Scientist: A phenylalanine sits amid the leucine-rich site on this target, a helix-turn-helix transcriptional regulator from Bacillales. Its designed partner is a three-helix minibinder of 63 residues.

The target sequence is: MGKLAIQLFRQCLPVFQTLSDPHRQDILLHLHENGPLSVSDLTARLSLSRPAVSHHLKLLLQAGLLACEQQGTQRIYSLQLEEPAALLRELLETVERECLAPPAGGASIPSPRQVHSTDTPSDKEEPS

The starting binder, our first parent sequence, is: PNYLSKEQIRKDEKFGKQFHKYFSKKMQEALPDLYYVGMEFLATGDEEKALEKQVAIVKKVKQ

The two are predicted to dock like this:
Amino acid sequence: MGKLAIQLFRQCLPVFQTLSDPHRQDILLHLHENGPLSVSDLTARLSLSRPAVSHHLKLLLQAGLLACEQQGTQRIYSLQLEEPAALLRELLETVERECLAPPAGGASIPSPRQVHSTDTPSDKEEPS
Amino acid sequence: PNYLSKEQIRKDEKFGKQFHKYFSKKMQEALPDLYYVGMEFLATGDEEKALEKQVAIVKKVKQ
């Protein structure tokens, strides 16, 4: 089966895609190390322009990896990794439960014998 | 082909280890391979292959 596993995997996709970029990884590390920060705080800590930092923060927020709180005229970004981590944990547990844990504990079902395998490629080339 | 080089794969694993309080050891080990499955799925839409690869990843980290 595995339909729940695929649904959970689809929910994880923005996380996987967003985490593949080294600048976004650096932003997450700064927030991990320093706690909540504004765009200005992050720009001061990175070798990126302010618009580039803002762009990465938008992608991280859309992927559910950050939370954003408006404080006056500034937006303060903080890590939101508990939810993505719980989702990933649920994904791995669901794959294990749906696809790896047979109900019968290893009891085999006799099946009709198909001793004739699929066609074998006859075109083997031996290196000299 | 690879979307990521071997060097980038090692960097992704190091990154995951720094967040170990959020990601268990099994999740840290699975995360780089799940990136590849995710990228492939976004490109192909092949749910069956994505599930097959997720099963292989879980078997690997369950060990």

Colleague: That is target Phe16, which lies against the binder's second helix. All structures and binding effects here are computed estimates that still need experimental confirmation. Each mutant is compared with the parent sequence, the best design so far, and only an improvement is carried forward.

Scientist: Would E47G be a step backward for this binder?

Colleague: Yes, predicted binding worsens. Glu47, in the binder's third helix, rests against target Ile6 and forms a salt bridge with target Arg10. Glycine offers neither packing nor charge, a plausible cause, although the mutant's placement is too uncertain to inspect.

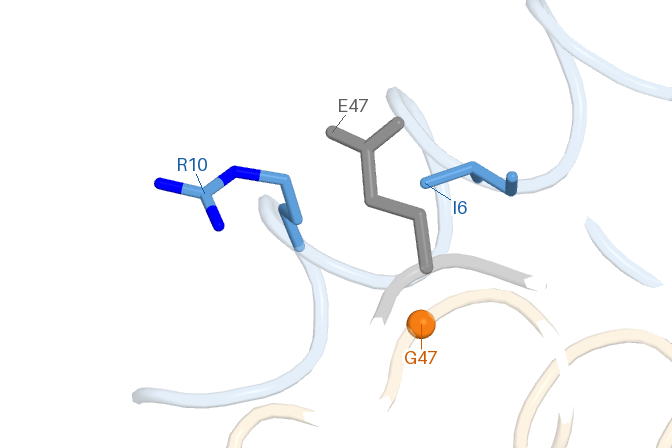
E47G is shown near target Ile6 and Arg10, with the old side chain gray, the new residue orange and the target's residues blue. Dashes in these pictures mark polar contacts in a single prediction; the discussion ignores those that don't recur across predictions.

Scientist: Does Y35E give the target a stronger partner than the parent sequence?

Colleague: No, an equivalent one is predicted. Binder Tyr35, in the second helix, touches target Phe16 and Leu19. Glutamate keeps the Phe16 contact, meets target Gln17 and hydrogen-bonds to target Ser20. First-helix contacts also shift, and the gains may offset the losses.

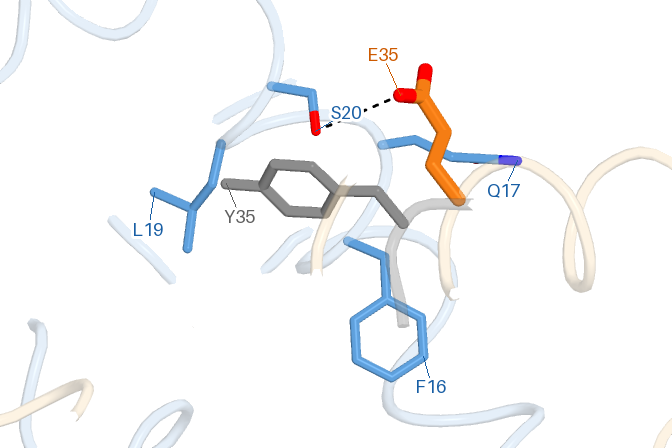
Y35E is shown with target Phe16, Gln17, Leu19 and Ser20.

Scientist: What does E47I do to affinity?

Colleague: It sharply reduces predicted affinity, leaving no reliable bound structure. Isoleucine has bulk for packing but, like glycine, cannot pair with target Arg10. Together, these mutants suggest that the negative charge matters.

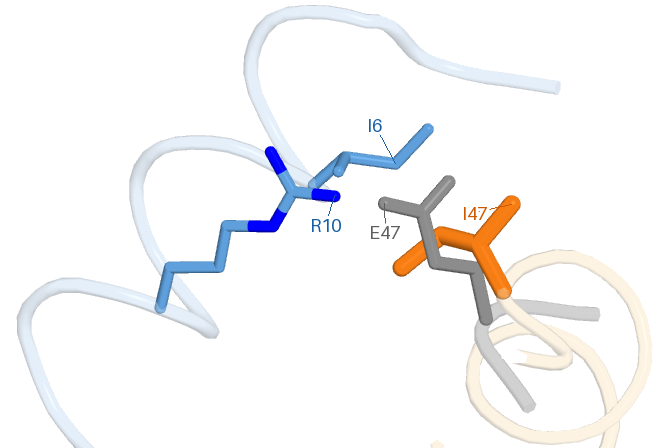
E47I is shown with target Ile6 and Arg10.

Scientist: Is the effect of F19N with G38L positive, negative, or null?

Colleague: Strongly negative in the prediction, with no dependable placement. Binder Phe19, in the first helix, lies against target Leu28, Leu29, His32 and Leu81, a mostly oily patch ill suited to asparagine. Binder Gly38, in the second helix, grazes target Phe9 and Leu13, where leucine might not fit. Either mutation could be responsible, or both.

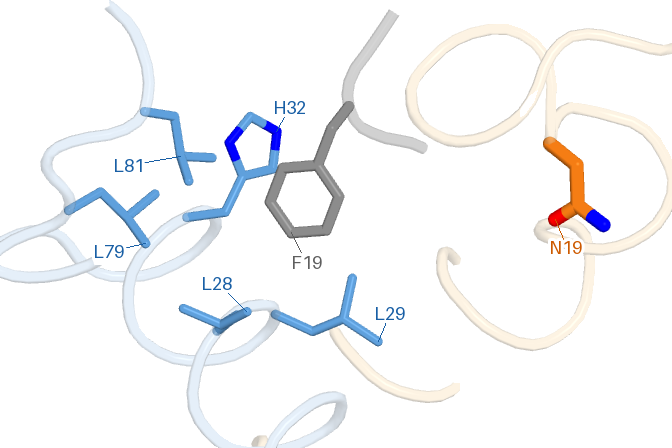
F19N is laid onto the parent's pose beside target Leu28, Leu29, His32 and Leu81.

Scientist: Would Y22N set the binder back?

Colleague: Yes, modelled binding worsens. Tyr22, in the loop after the binder's first helix, leans on target Leu81 and Glu82. Asparagine probably cannot cover the surface that the ring does, though how this mutant docks is unclear.

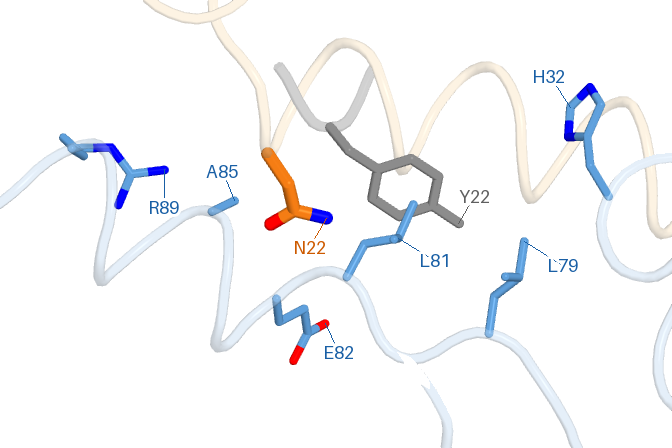
Y22N is shown with target Leu81, Glu82, Ala85 and Arg89.

Scientist: Do F15I and Q18M together make a stronger partner?

Colleague: Yes, a much stronger one is predicted, and it becomes the parent sequence. In the binder's first helix, Ile15 keeps the phenylalanine's contacts with target Gln25 and Leu29 but releases Leu19 and Leu28. Where binder Gln18 touches only target Leu29, Met18 also reaches Leu28 and His32, a patch that binder Phe19 now vacates. Binder Gln8 and Lys11 gain hydrogen bonds to target Gln25 and the Pro22 backbone, respectively. Flexible, nonpolar methionine plausibly suits those leucines, but neither mutation can take the credit alone.

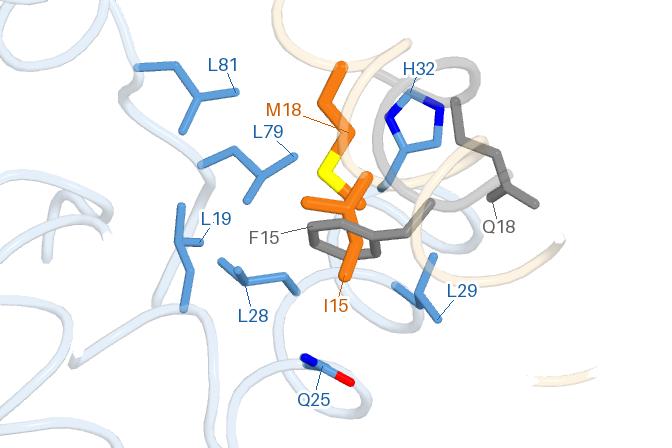
F15I and Q18M are shown with target Leu19, Gln25, Leu28, Leu29 and His32.

Scientist: What does Y35F do to affinity?

Colleague: It reduces computed affinity. In this parent, binder Tyr35 touches target Phe16, while phenylalanine, lacking the hydroxyl, also reaches target Leu19 and Leu88. The contacts do not explain the decline.

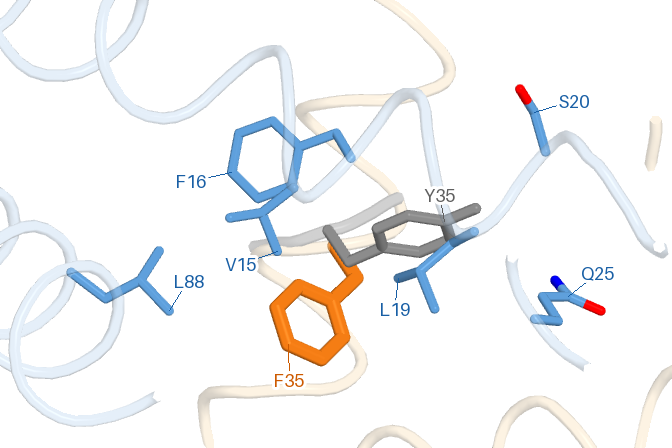
Y35F is shown with target Phe16, Leu19, Ser20 and Leu88.

Scientist: Is the effect of F23K positive, negative, or null?

Colleague: The predicted effect is negative, and large. Phe23, in the binder's loop, nestles against target Ala85, Leu88 and Arg89, whereas lysine makes no lasting contact. Losing the ring and placing a positive charge near an arginine are both likely costs.

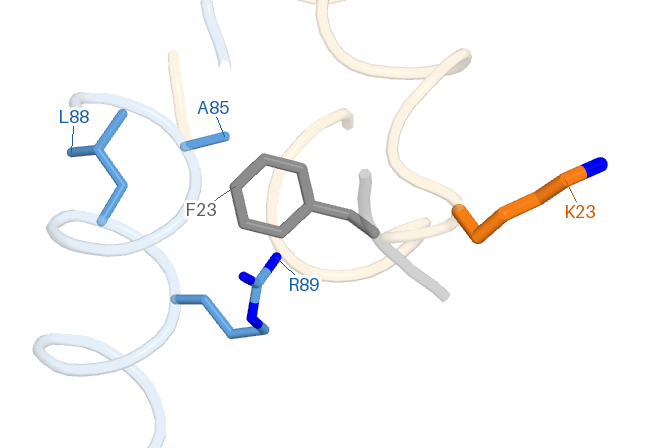
F23K is shown with target Ala85, Leu88 and Arg89.

Scientist: Would Q8D with A43E be a step backward?

Colleague: Yes, binding is expected to worsen. Binder Gln8, in the first helix, hydrogen-bonds to target Gln25, which the shorter aspartate only brushes. Binder position 43, in the second helix, has no persistent target contact either way. The lost bond is a plausible cause, but A43E cannot be ruled out.

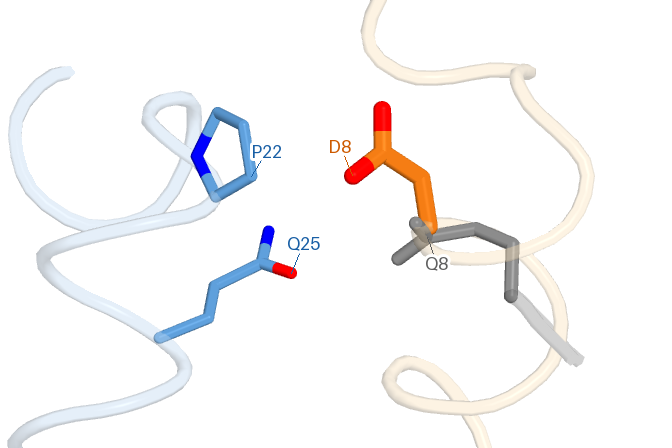
Q8D is shown with target Pro22 and Gln25.

Scientist: Does Y35V give the target a stronger partner?

Colleague: Yes, a stronger one in the model, and this is the new parent sequence. Valine keeps tyrosine's contact with target Phe16 and adds Leu19 and Ser20. Binder Leu31 also reaches target Leu19, and binder Met27 reaches target Leu88. A compact side chain may let the second helix settle better. Oiliness alone seems insufficient, since phenylalanine loses ground while glutamate holds level in the earlier parent.

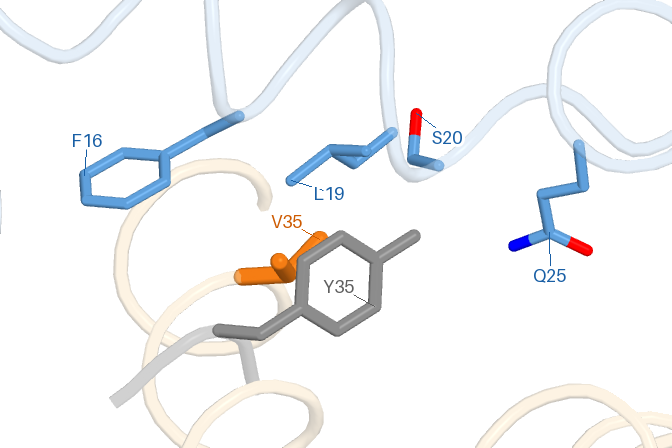
Y35V is shown with target Phe16, Leu19 and Ser20.

Scientist: What does Q54L do to affinity?

Colleague: It leaves predicted affinity about where it is. Binder Gln54, in the third helix, already lies against target Phe9 and Val95. Leucine keeps both and adds target Leu91, so an extra nonpolar contact need not bring a benefit.

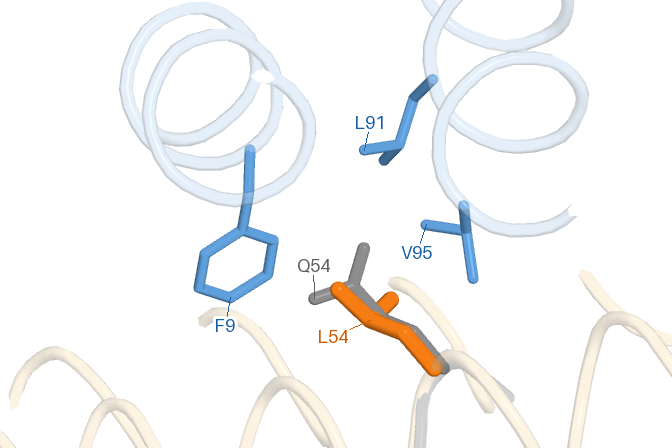
Q54L is shown with target Phe9, Leu91 and Val95.

Scientist: Is the effect of D12L positive, negative, or null?

Colleague: Positive, as computed, so the mutation joins the parent sequence. Binder Asp12, in the first helix, scarcely reaches target Gln25, whereas leucine packs against it. Binder Leu4 now meets target Ser20, and binder Gln8 moves its hydrogen bond from target Gln25 to the Ser20 backbone. An uncharged side chain is easier to shield from water, which may help this end of the binder settle.

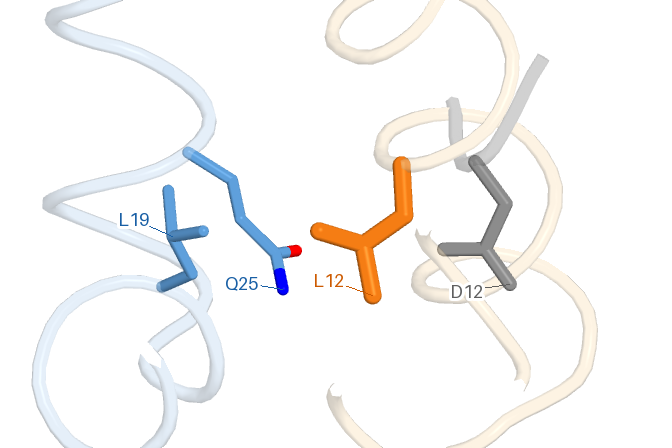
D12L is shown with target Leu19 and Gln25.

Scientist: Would L12I be a step backward?

Colleague: No, the prediction is more like standing still. Isoleucine rests on target Gln25 as leucine does, suggesting that either branching pattern serves. The binder keeps Leu12.

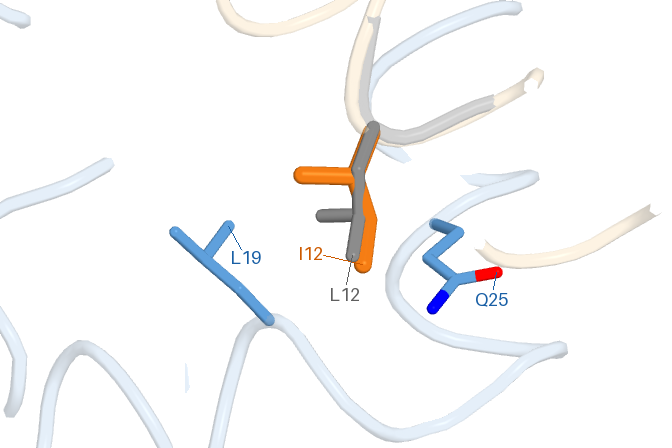
L12I is shown with target Leu19 and Gln25.

Scientist: Does L31A make a stronger partner than the parent sequence?

Colleague: No, a far weaker one is predicted. Binder Leu31, in the second helix, meets target Leu19, and alanine loses touch with the target. Among other shifts, binder Met27 leaves target Leu88 and binder Leu34 leaves target Phe16. Leucine's bulk appears to support the surrounding packing.

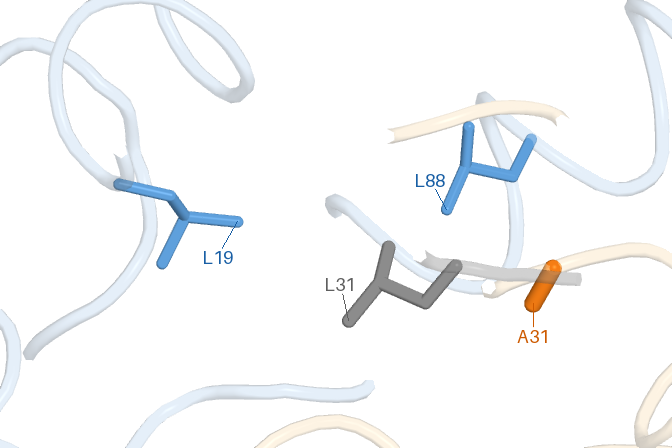
L31A is shown with target Leu19 and Leu88.

Scientist: What does V58A do to affinity?

Colleague: It leaves modelled affinity essentially alone. Binder Val58, in the third helix, touches target Leu92, Val95, Glu96 and Leu100, and alanine retains only Val95. Neighbours may compensate, as binder Val55 picks up target Val95 and binder Ile57 picks up target Leu92.

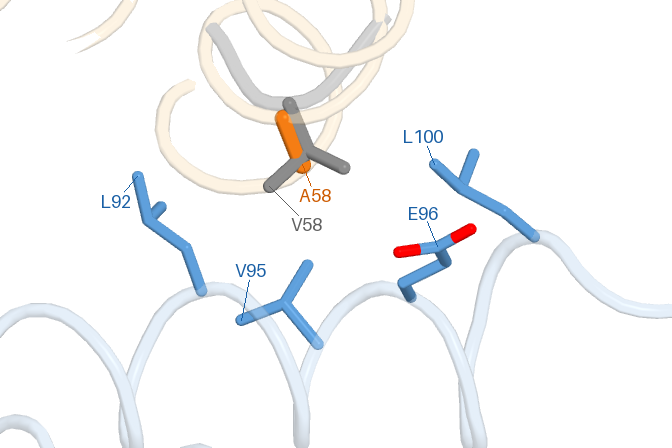
V58A is shown with target Leu92, Val95, Glu96 and Leu100.

Scientist: Is the effect of M18W positive, negative, or null?

Colleague: Negative, by the prediction. Tryptophan keeps methionine's contacts, adds target Leu79 and Leu81, and hydrogen-bonds to target His32. However, binder Leu12 and Ile15 both lose target Gln25, and binder Met27 loses target Leu88. The large ring may make its local gains by displacing other parts of the binder.

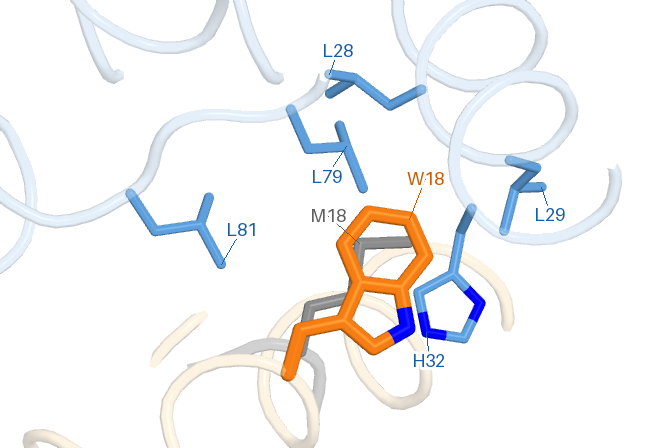
M18W is shown with target Leu28, Leu29, His32, Leu79 and Leu81.

Scientist: Would V55M set the binder back?

Colleague: No, expected binding holds about level. At this third-helix position, valine and methionine both lie against target Cys99 and Leu100, so the added length finds nothing new.

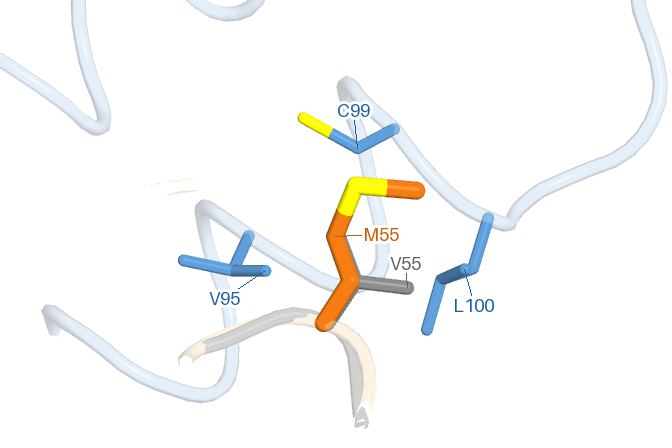
V55M is shown with target Val95, Cys99 and Leu100.

Scientist: Do K14G and M39G together give the target a stronger partner?

Colleague: No, a weaker one in the model. Binder Lys14, in the first helix, lies along target Leu29, which glycine hardly reaches. Binder Met39, in the second, covers target Phe16, Gln17 and Ser20, and glycine gives up all of them. Glycines can also loosen helices, and the cost cannot be assigned to either mutation alone.

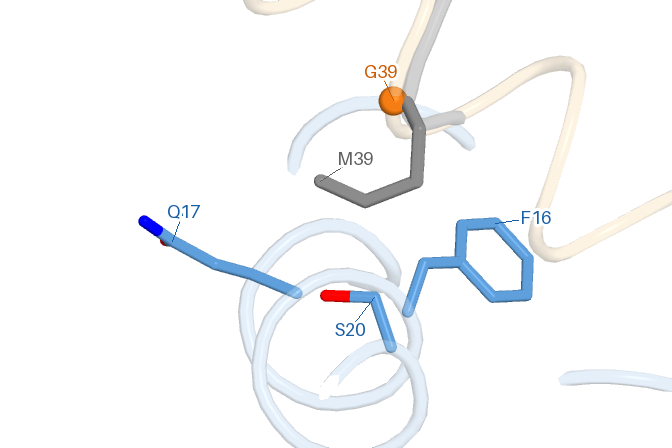
M39G is shown with target Phe16, Gln17 and Ser20.

Scientist: What does Q8S do to affinity?

Colleague: Predicted affinity stays much the same. Binder Gln8 touches target Gln25 and hydrogen-bonds to the backbone of target Ser20, while serine bonds to Gln25 instead. One polar link seems to stand in for the other.

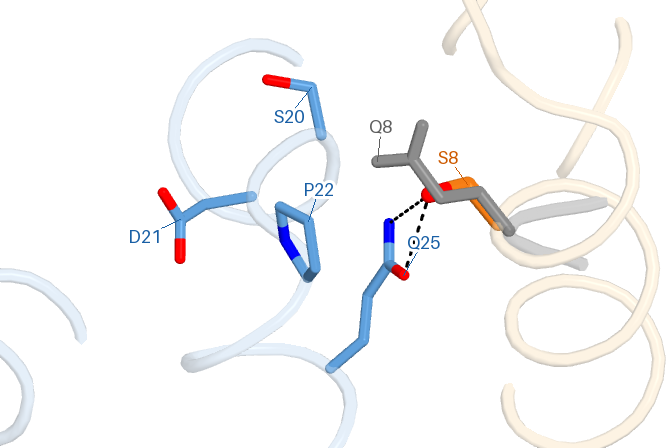
Q8S is shown with target Ser20, Asp21, Pro22 and Gln25.

Scientist: Which design comes out best overall?

Colleague: The one carrying D12L, F15I, Q18M and Y35V. It is predicted to bind far better than the starting binder, and its interface is modelled with confidence.

Its sequence is: PNYLSKEQIRKLEKIGKMFHKYFSKKMQEALPDLVYVGMEFLATGDEEKALEKQVAIVKKVKQ

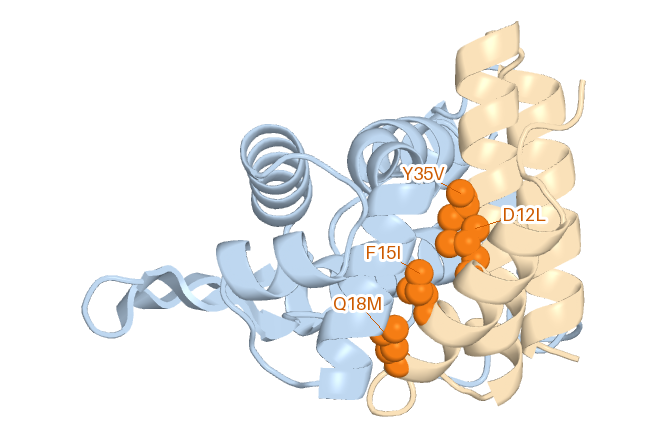
The whole final complex shows the target in pale blue, the binder in pale orange and the side chains that differ from the start as orange spheres.

Scientist: So what does this target want from a binder?

Colleague: The predictions favor a broad, well-fitted nonpolar surface with selected polar links. On the binder, that means an aromatic Phe23 against target Ala85, Leu88 and Arg89, a full-sized Leu31 against target Leu19, and an acidic Glu47 opposite target Arg10. The ring of binder Tyr22 is also worth keeping beside target Leu81.

They also favor compact valine at binder position 35 near target Phe16, leucine or isoleucine at binder position 12 against target Gln25, and the binder's Ile15 and Met18 pair along the target helix from Gln25 to His32. Binder position 8 accepts glutamine or serine as a neutral hydrogen-bonding partner, and positions 54, 55 and 58 tolerate the nonpolar replacements considered. Keeping binder Lys14, Phe19, Gly38 and Met39 is prudent, though that evidence comes only from paired mutations.

The predictions argue against removing the charge at binder position 47, shrinking 31, trading the loop's rings for polar side chains, or placing tryptophan at 18 or phenylalanine at 35. Those last mutants touch more of the target locally yet are predicted to bind less well, so judge a side chain by how the whole interface fits around it.